Researcher: The target is a DUF551 domain-containing protein: MADWIKCSERMPFTINDVEVFESVEVLVTDGKRVTVTDCNAGIRPASSNDFWCAFSEYGAMYPKVITHWQPLPEPPQE

The starting minibinder is: MRRLHRRFSRLMRLRKRVARRSRSPRAQELAQAILALAQEFIALFFGGGEGREAGFEALESSPAAQREARRLYRRMSRLMRELEAEA

A model of the two together, with the target as the first chain:
């Protein structure tokens, strides 16, 4: 199990991870509940430096609501 | 519109997974066609200003943009079914 990662320290994607659009399911928390959501990231087509990364359930204002995330565990191998 | 964006995110994850498994020229063409439509789809969510939240609000105010987003998604979905059949 991975430890919780502070969104302020690291998000699931950086600009170097994205060409057009990337998405991953992650666990997120506001400190009270844990839920699964999509983390989506992309680069706006009209701007080479307009990188974005957000949780779909919380819009672009994720730092005010979601404080930590972690990867989903892999399913059992058997 | 948020539900549609979630379906789009799932489709793009599936596209990446399936396209990695096939070396067929047709599969690669289908994967690229989906990506081109995805760029148009994403652009609709950035038409209203700063950040994705502003884009969702602008999109909710534009029936024409909503129709275009649904049209693009339907096309991507059809291409995704073809890509899955190819793999």
């Amino acid at each position: 199990m991975a430890d919780w990662i502070k969104c302020s320290e690291r998000m699931p994607f950086t600009i170097n991870d994205v060409e057009v659009f990337e998405s991953v399911e992650v666990l997120v928390t506001d400190g009270k509940r844990v839920t699964v959501t999509d983390c989506n990231a992309g680069i706006r087509p009209a701007s080479s430096n307009d990188f974005w990364c957000a949780f779909s359930e919380y819009g672009a204002m994720y730092p005010k609501v979601i404080t930590h995330w972690q990867p989903l565990p892999e399913p059992p191998q058997e | 519109m948020r539900r549609l964006h979630r379906r789009f995110s799932r489709l793009m994850r599936l596209r990446k997974r399936v396209a990695r498994r096939s070396r067929s020229p047709r599969a690669q063409e289908l994967a690229q066609a989906i990506l081109a439509l995805a760029q148009e789809f994403i652009a609709l969510f950035f038409g209203g200003g700063e950040g994705r939240e502003a884009g969702f609000e602008a999109l909710e105010s534009s029936p024409a943009a909503q129709r275009e987003a649904r049209r693009l998604y339907r096309r991507m979905s059809r291409l995704m079914r073809e890509l899955e059949a190819e793999a």

Modeller: Every structure and binding change here is computed by prediction, and none is measured.

Researcher: Relative to the starting binder, is the S9L design tighter or looser?

Modeller: Much looser, by prediction. Ser9, in the binder's first helix, lies against target Phe21 and hydrogen-bonds to target Asn40. With leucine, no reliable complex emerges. It cannot make that bond and may be too bulky here. The starting design remains our template.

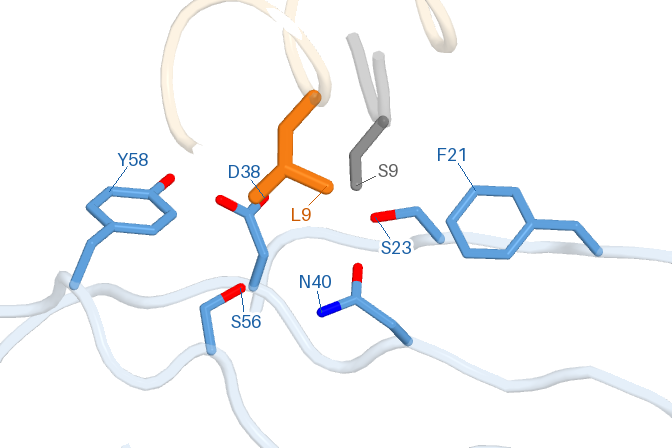
S9L near target Phe21, Asp38 and Asn40, with the old side chain gray, the new one orange and target residues blue. These views use one predicted model apiece and draw its polar contacts as dashes; some don't hold up in repeat predictions, and the text doesn't count them.

Researcher: Does F46M weaken or strengthen the association?

Modeller: It is predicted to do neither. Phe46, in the second helix, rests on target Arg44 and Trp52. Methionine keeps those contacts and adds a backbone hydrogen bond to Arg44, so a long, flexible hydrophobic group apparently substitutes for the ring. The template stays.

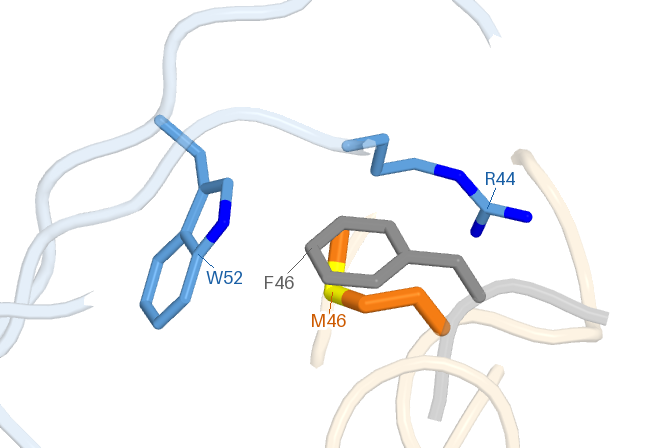
F46M beside target Arg44 and Trp52.

Researcher: Does binding survive F8M intact?

Modeller: No, predicted binding weakens, and we keep phenylalanine. Binder Phe8 sits against target Phe21, whereas the methionine design cannot be placed with confidence. A rigid aromatic ring may suit that neighbour better than a flexible chain.

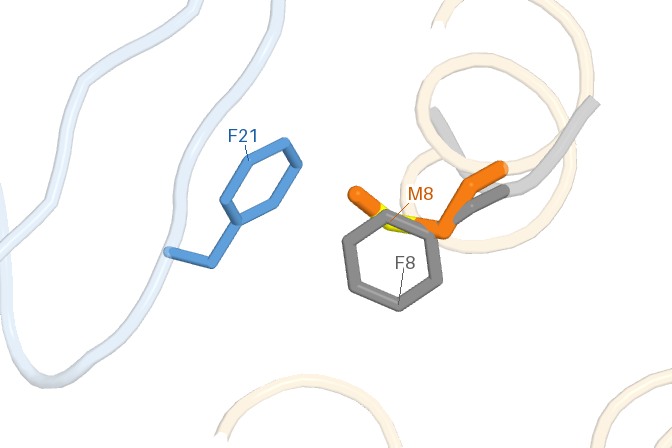
F8M beside target Phe21.

Researcher: What verdict would you give K16M?

Modeller: Unfavourable; computed binding goes down. Lys16, in the first helix, forms a salt bridge with target Glu22. Methionine has similar reach but no charge, and its binding arrangement is uncertain.

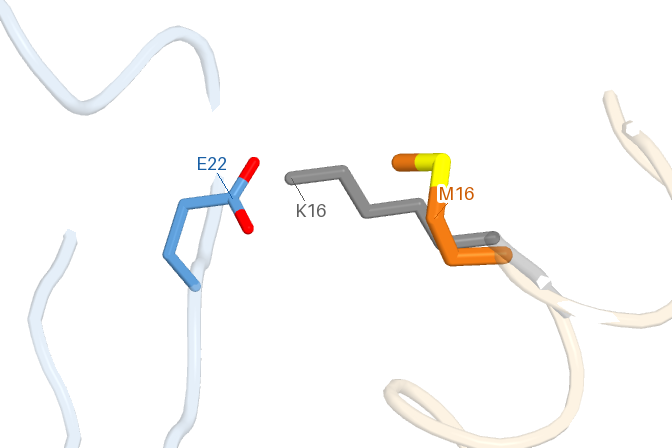
K16M beside target Glu22.

Researcher: How would K16Y change the interaction?

Modeller: It is expected to weaken it, again without a trustworthy pose. Tyrosine can donate a hydrogen bond but cannot replace the salt bridge to target Glu22. Both replacements point to the positive charge mattering, and Lys16 stays.

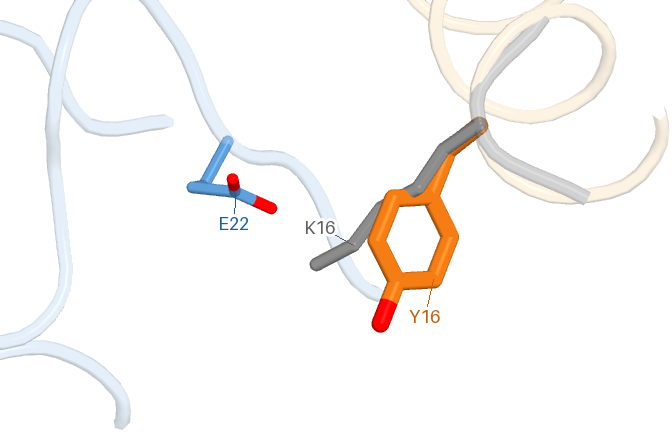
K16Y near target Glu22, with the variant laid onto the earlier design's pose.

Researcher: Would F46Y with G51N hurt how the binder sticks?

Modeller: No, the pair is predicted to help, and this becomes the template. Tyr46 keeps the contact with target Trp52 and trades packing on target Arg44 for a backbone hydrogen bond, which binder Gly48 also gains. Loop position 51, previously without a steady contact, now grazes Arg44. The added bonds may contribute, but neither change is tested alone.

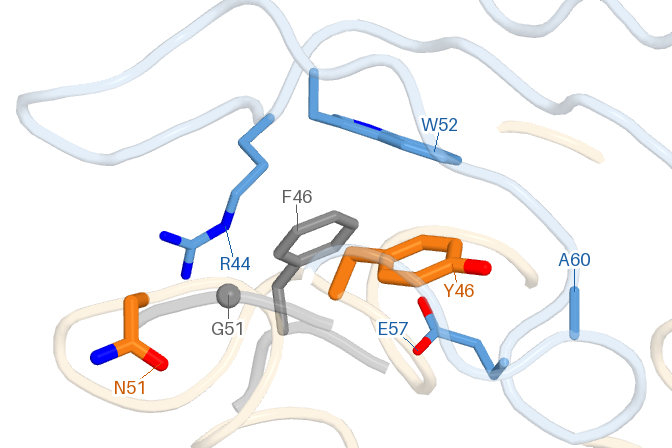
F46Y and G51N near target Arg44 and Trp52.

Researcher: Is the G47E design tighter or looser than that template?

Modeller: Neither; modelled affinity is about the same, so glycine stays. Gly47, ending the second helix, only brushes target Arg44. Glutamate reaches target Pro45 and Ala46, but binder Gly48 loses its bond to Arg44, perhaps cancelling the gain.

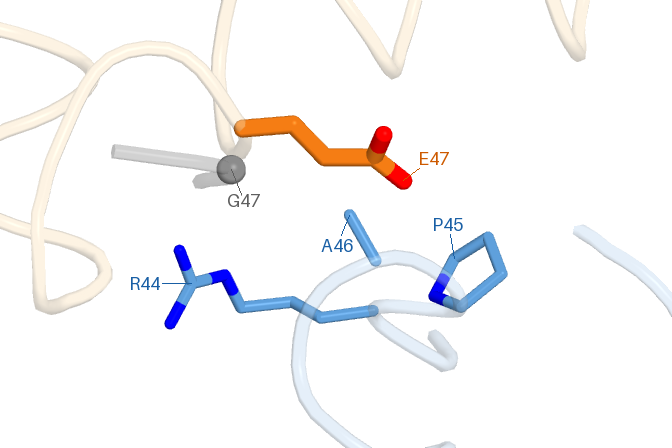
G47E near target Arg44, Pro45 and Ala46.

Researcher: Does Y46V weaken or strengthen the association?

Modeller: The prediction is that it weakens it, so tyrosine stays. Valine makes no lasting target contact: the packing on target Trp52 goes, as do the backbone bonds from binder positions 46 and 48 to target Arg44. It probably lacks the reach of phenylalanine, methionine and tyrosine.

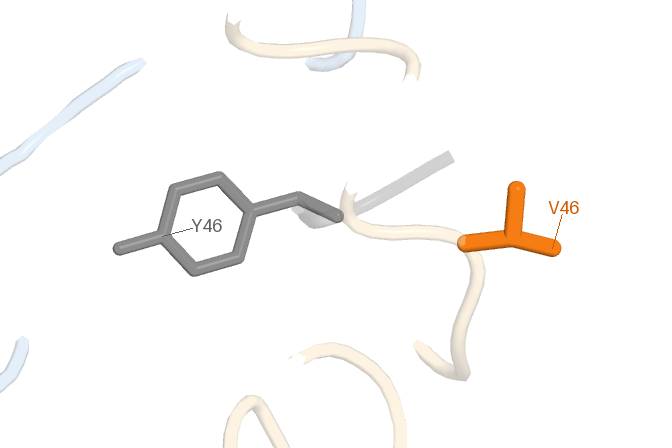
Y46V, with the old binder laid onto the new pose and no target residue close enough to draw.

Researcher: Does binding survive S9L with Q39V intact?

Modeller: No, it falls sharply in the prediction, and the template stands. Binder Ser9 meets target Phe21 and Asn40, while Gln39, in the second helix, lightly touches target Val20. The variant has no dependable pose. S9L was already damaging alone, so we learn little about valine.

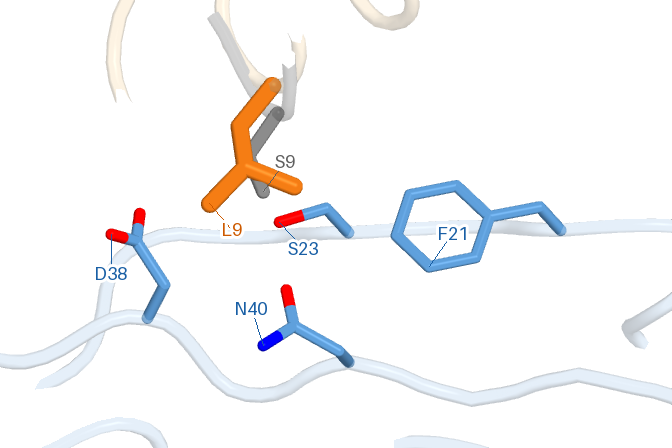
S9L near target Phe21, Ser23 and Asn40.

Researcher: What is your verdict on S9Y with F56Y?

Modeller: Very unfavourable; predicted binding drops steeply, and neither is kept. Ser9 has the same partners, and Phe56, in the third helix, leans on target Tyr58. No convincing complex forms in the model. Crowding at position 9 would fit the leucine result, though the added hydroxyl at 56 could also matter.

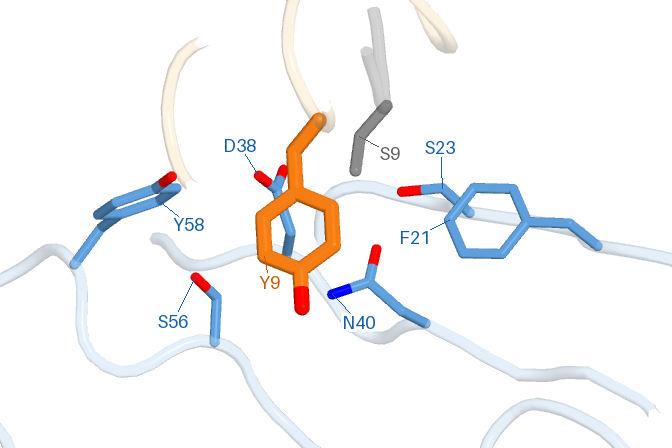
S9Y near target Phe21, Asn40 and Tyr58.

Researcher: How would I42L change the interaction?

Modeller: It should strengthen it, by prediction, and it enters the template. Both side chains, in the second helix, contact target Phe21. Elsewhere, binder Arg2 gains a salt bridge to target Glu57, and binder His5 and Arg6 settle against target Tyr58. Leucine branches farther from the backbone, which may let the helices seat better.

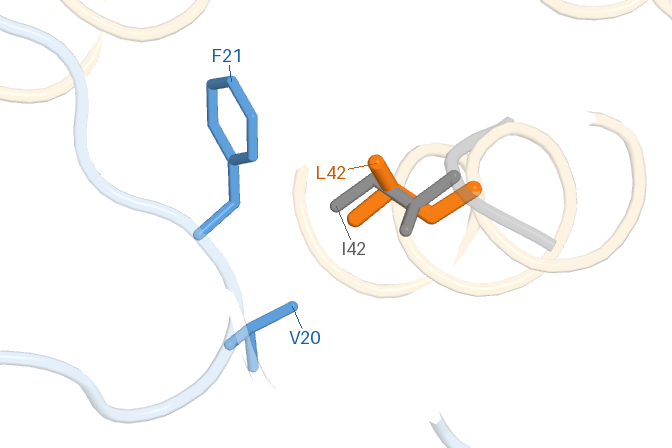
I42L beside target Val20 and Phe21.

Researcher: Would L35I with L42F hurt binding?

Modeller: Yes, it is predicted to hurt badly, so both leucines stay. Binder Leu35 covers target Val20 and Leu42 meets target Phe21; the variant's placement is unreliable. Both replacements are hydrophobic, suggesting that shape matters here, but their effects cannot be separated.

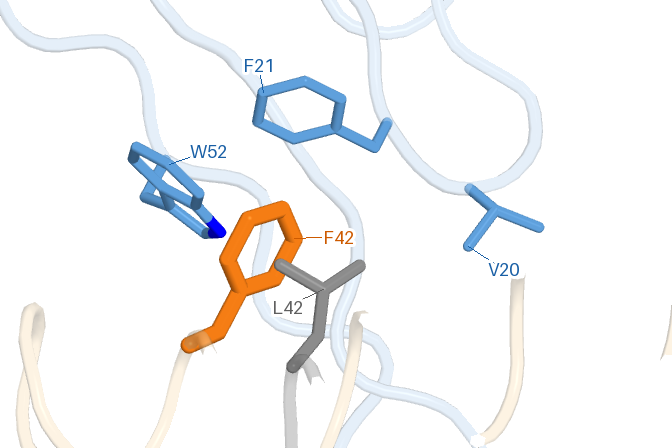
L42F near target Val20, Phe21 and Trp52.

Researcher: Is S9T with Q39D tighter or looser than the template?

Modeller: Far looser in the model, with no credible pose, and neither is adopted. Threonine keeps the hydroxyl that Ser9 offers target Asn40 but adds a methyl group by target Phe21. Aspartate puts a charge where Gln39 rests on hydrophobic target Val20. Either could be responsible.

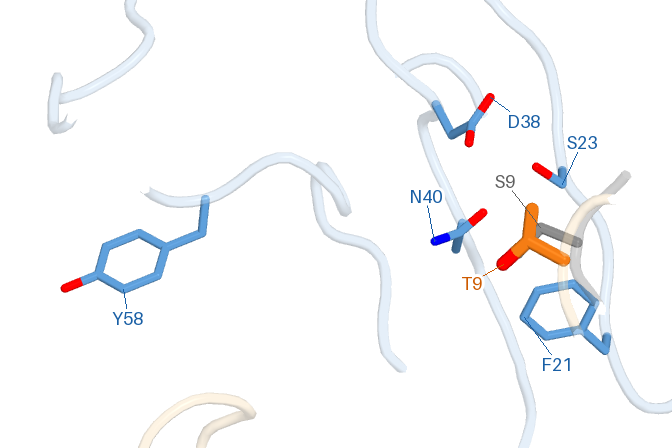
S9T near target Phe21, Ser23 and Asn40.

Researcher: Do H5Y and R52P together weaken or strengthen the association?

Modeller: They strengthen the predicted association, giving a new template. Binder His5 touches target Phe21 and Tyr58; tyrosine keeps Phe21 and hydrogen-bonds to target Asn40. Proline, like the arginine before it, lies against target Trp52, and may steady the start of the third helix. Binder Tyr46 also gains packing on target Arg44 and Pro45 and a hydrogen bond to Trp52. The credit belongs to the pair.

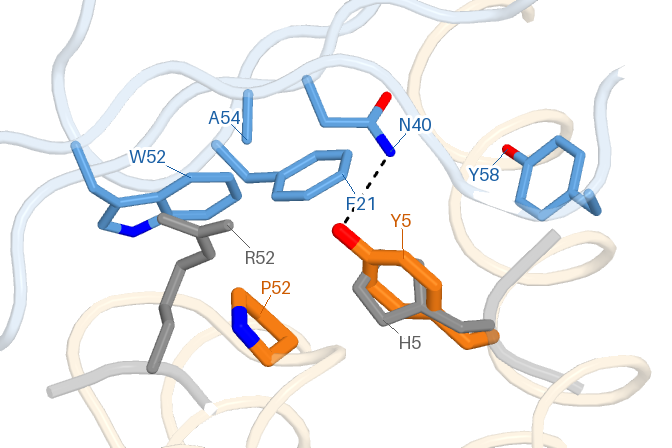
H5Y and R52P near target Phe21, Asn40 and Trp52.

Researcher: Does binding survive E50T intact?

Modeller: Yes, it is predicted to improve, and threonine joins the template. Glu50, in the binder's loop, only skims target Arg44 and Trp52, while threonine nestles against target Asp50 and Trp52. Removing a negative charge near Asp50 may help. The gain comes despite binder Gly49 losing its backbone bond to Arg44 and binder Asn51 leaving Trp52.

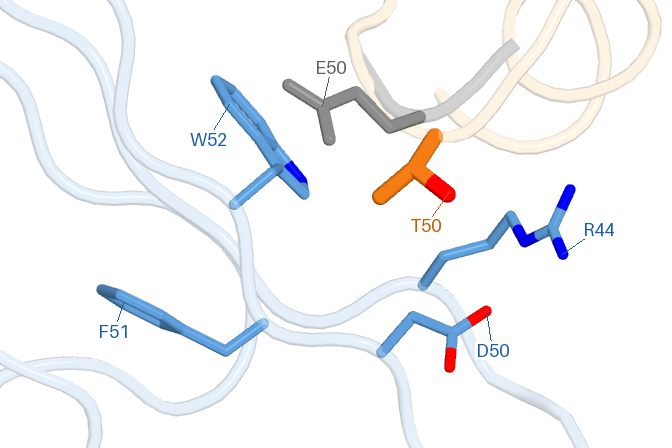
E50T near target Arg44, Asp50 and Trp52.

Researcher: What verdict would you give R6F with G49W?

Modeller: Strongly unfavourable; computed binding goes well down, and the template holds. Binder Arg6 lies along target Tyr58, whereas phenylalanine just grazes target Asp38, and binder Tyr5 loses its current contact with Tyr58 too. In the loop, Trp49 turns glycine's faint contact with target Arg44 into a backbone bond. Losing Tyr58 may outweigh that, though neither change is isolated.

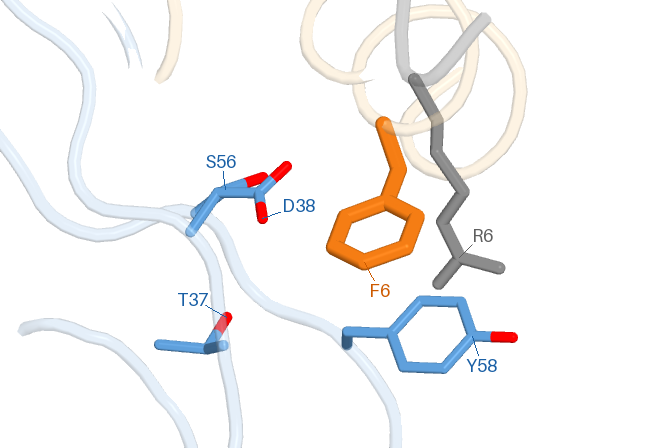
R6F near target Asp38, Ser56 and Tyr58.

Researcher: How would L42I with P52K change the interaction?

Modeller: It is expected to weaken it greatly, so neither carries forward. Isoleucine still meets target Phe21, but lysine gives up proline's contact with target Trp52 and merely brushes target Ala54 and Ser56. The binder shifts: its Thr50 gains a backbone bond to target Arg44, its Arg2 and Tyr5 leave target Tyr58, and Tyr5 loses target Asn40. Undoing the helpful I42L may explain part of this.

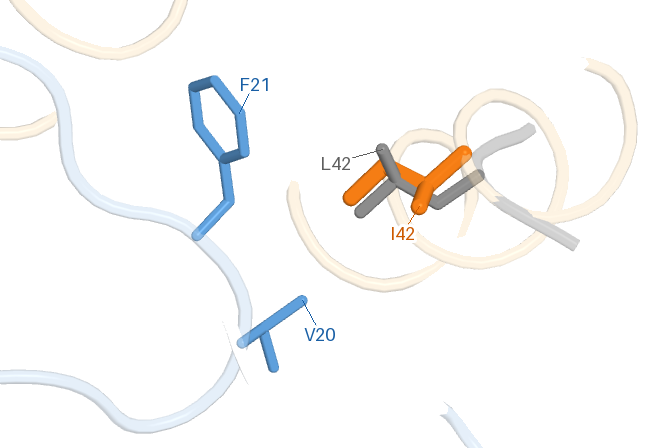
L42I beside target Val20 and Phe21.

Researcher: Would P52E hurt how the binder sticks?

Modeller: Yes, it is predicted to hurt a great deal, and proline stays. Glutamate keeps the contact with target Trp52 and hydrogen-bonds to target Asn40, while binder Thr50 gains a backbone bond to target Arg44. Yet binder Arg2 and Tyr5 again leave target Tyr58, and Tyr5 loses Asn40. Similar losses with opposite charges suggest that this template relies on proline's shape or rigidity.

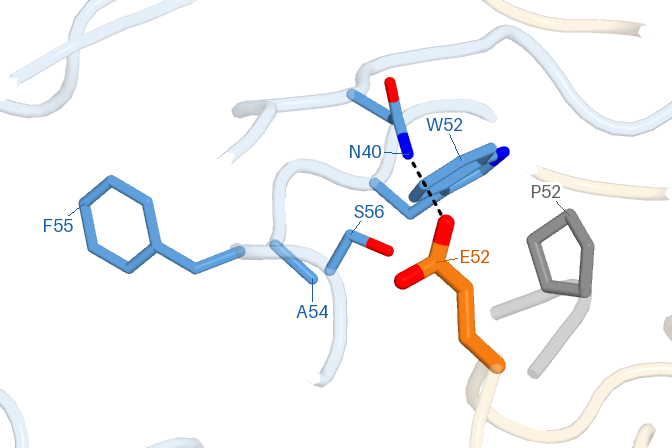
P52E near target Asn40, Trp52 and Ala54.

Researcher: Which design comes out best?

Modeller: The one carrying H5Y, I42L, F46Y, E50T, G51N and R52P. It has a confidently modelled interface and is predicted to bind far better than the start: MRRLYRRFSRLMRLRKRVARRSRSPRAQELAQAILALAQEFLALFYGGGTNPEAGFEALESSPAAQREARRLYRRMSRLMRELEAEA

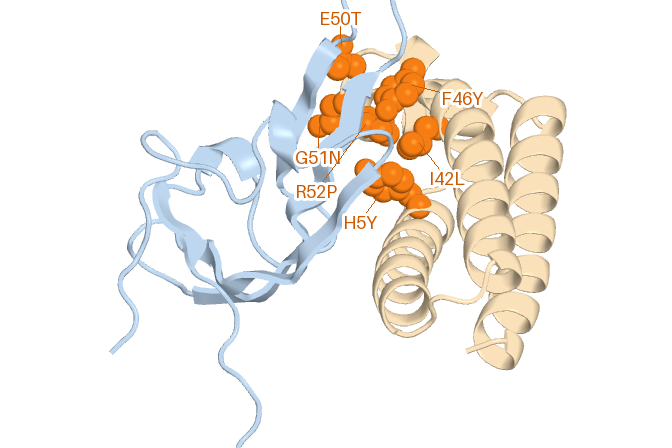
The final complex, with the target pale blue, the binder pale orange and side chains that differ from the start as orange spheres.

Researcher: What does this target want from a binder?

Modeller: The predictions favour surrounding target Phe21 with binder Tyr5, Phe8, Met12, Leu42 and a small serine at 9, while Leu35 and Gln39 cover target Val20. They favour positive side chains opposite the target's acids: Lys16 at Glu22 and, though untested by substitution, Arg13 at Asp38 and Arg2 at Glu57. Binder Arg2, Tyr5 and Arg6 hold target Tyr58. Around target Trp52, they favour a large side chain such as tyrosine at 46, threonine at 50 and proline at 52.

They argue against bulk at binder position 9, methionine at 8, removing the charge at 16, shortening 46, or exchanging Pro52 for a charged residue. A new hydrogen bond offers little predicted benefit when the first helix loses its hold on the target.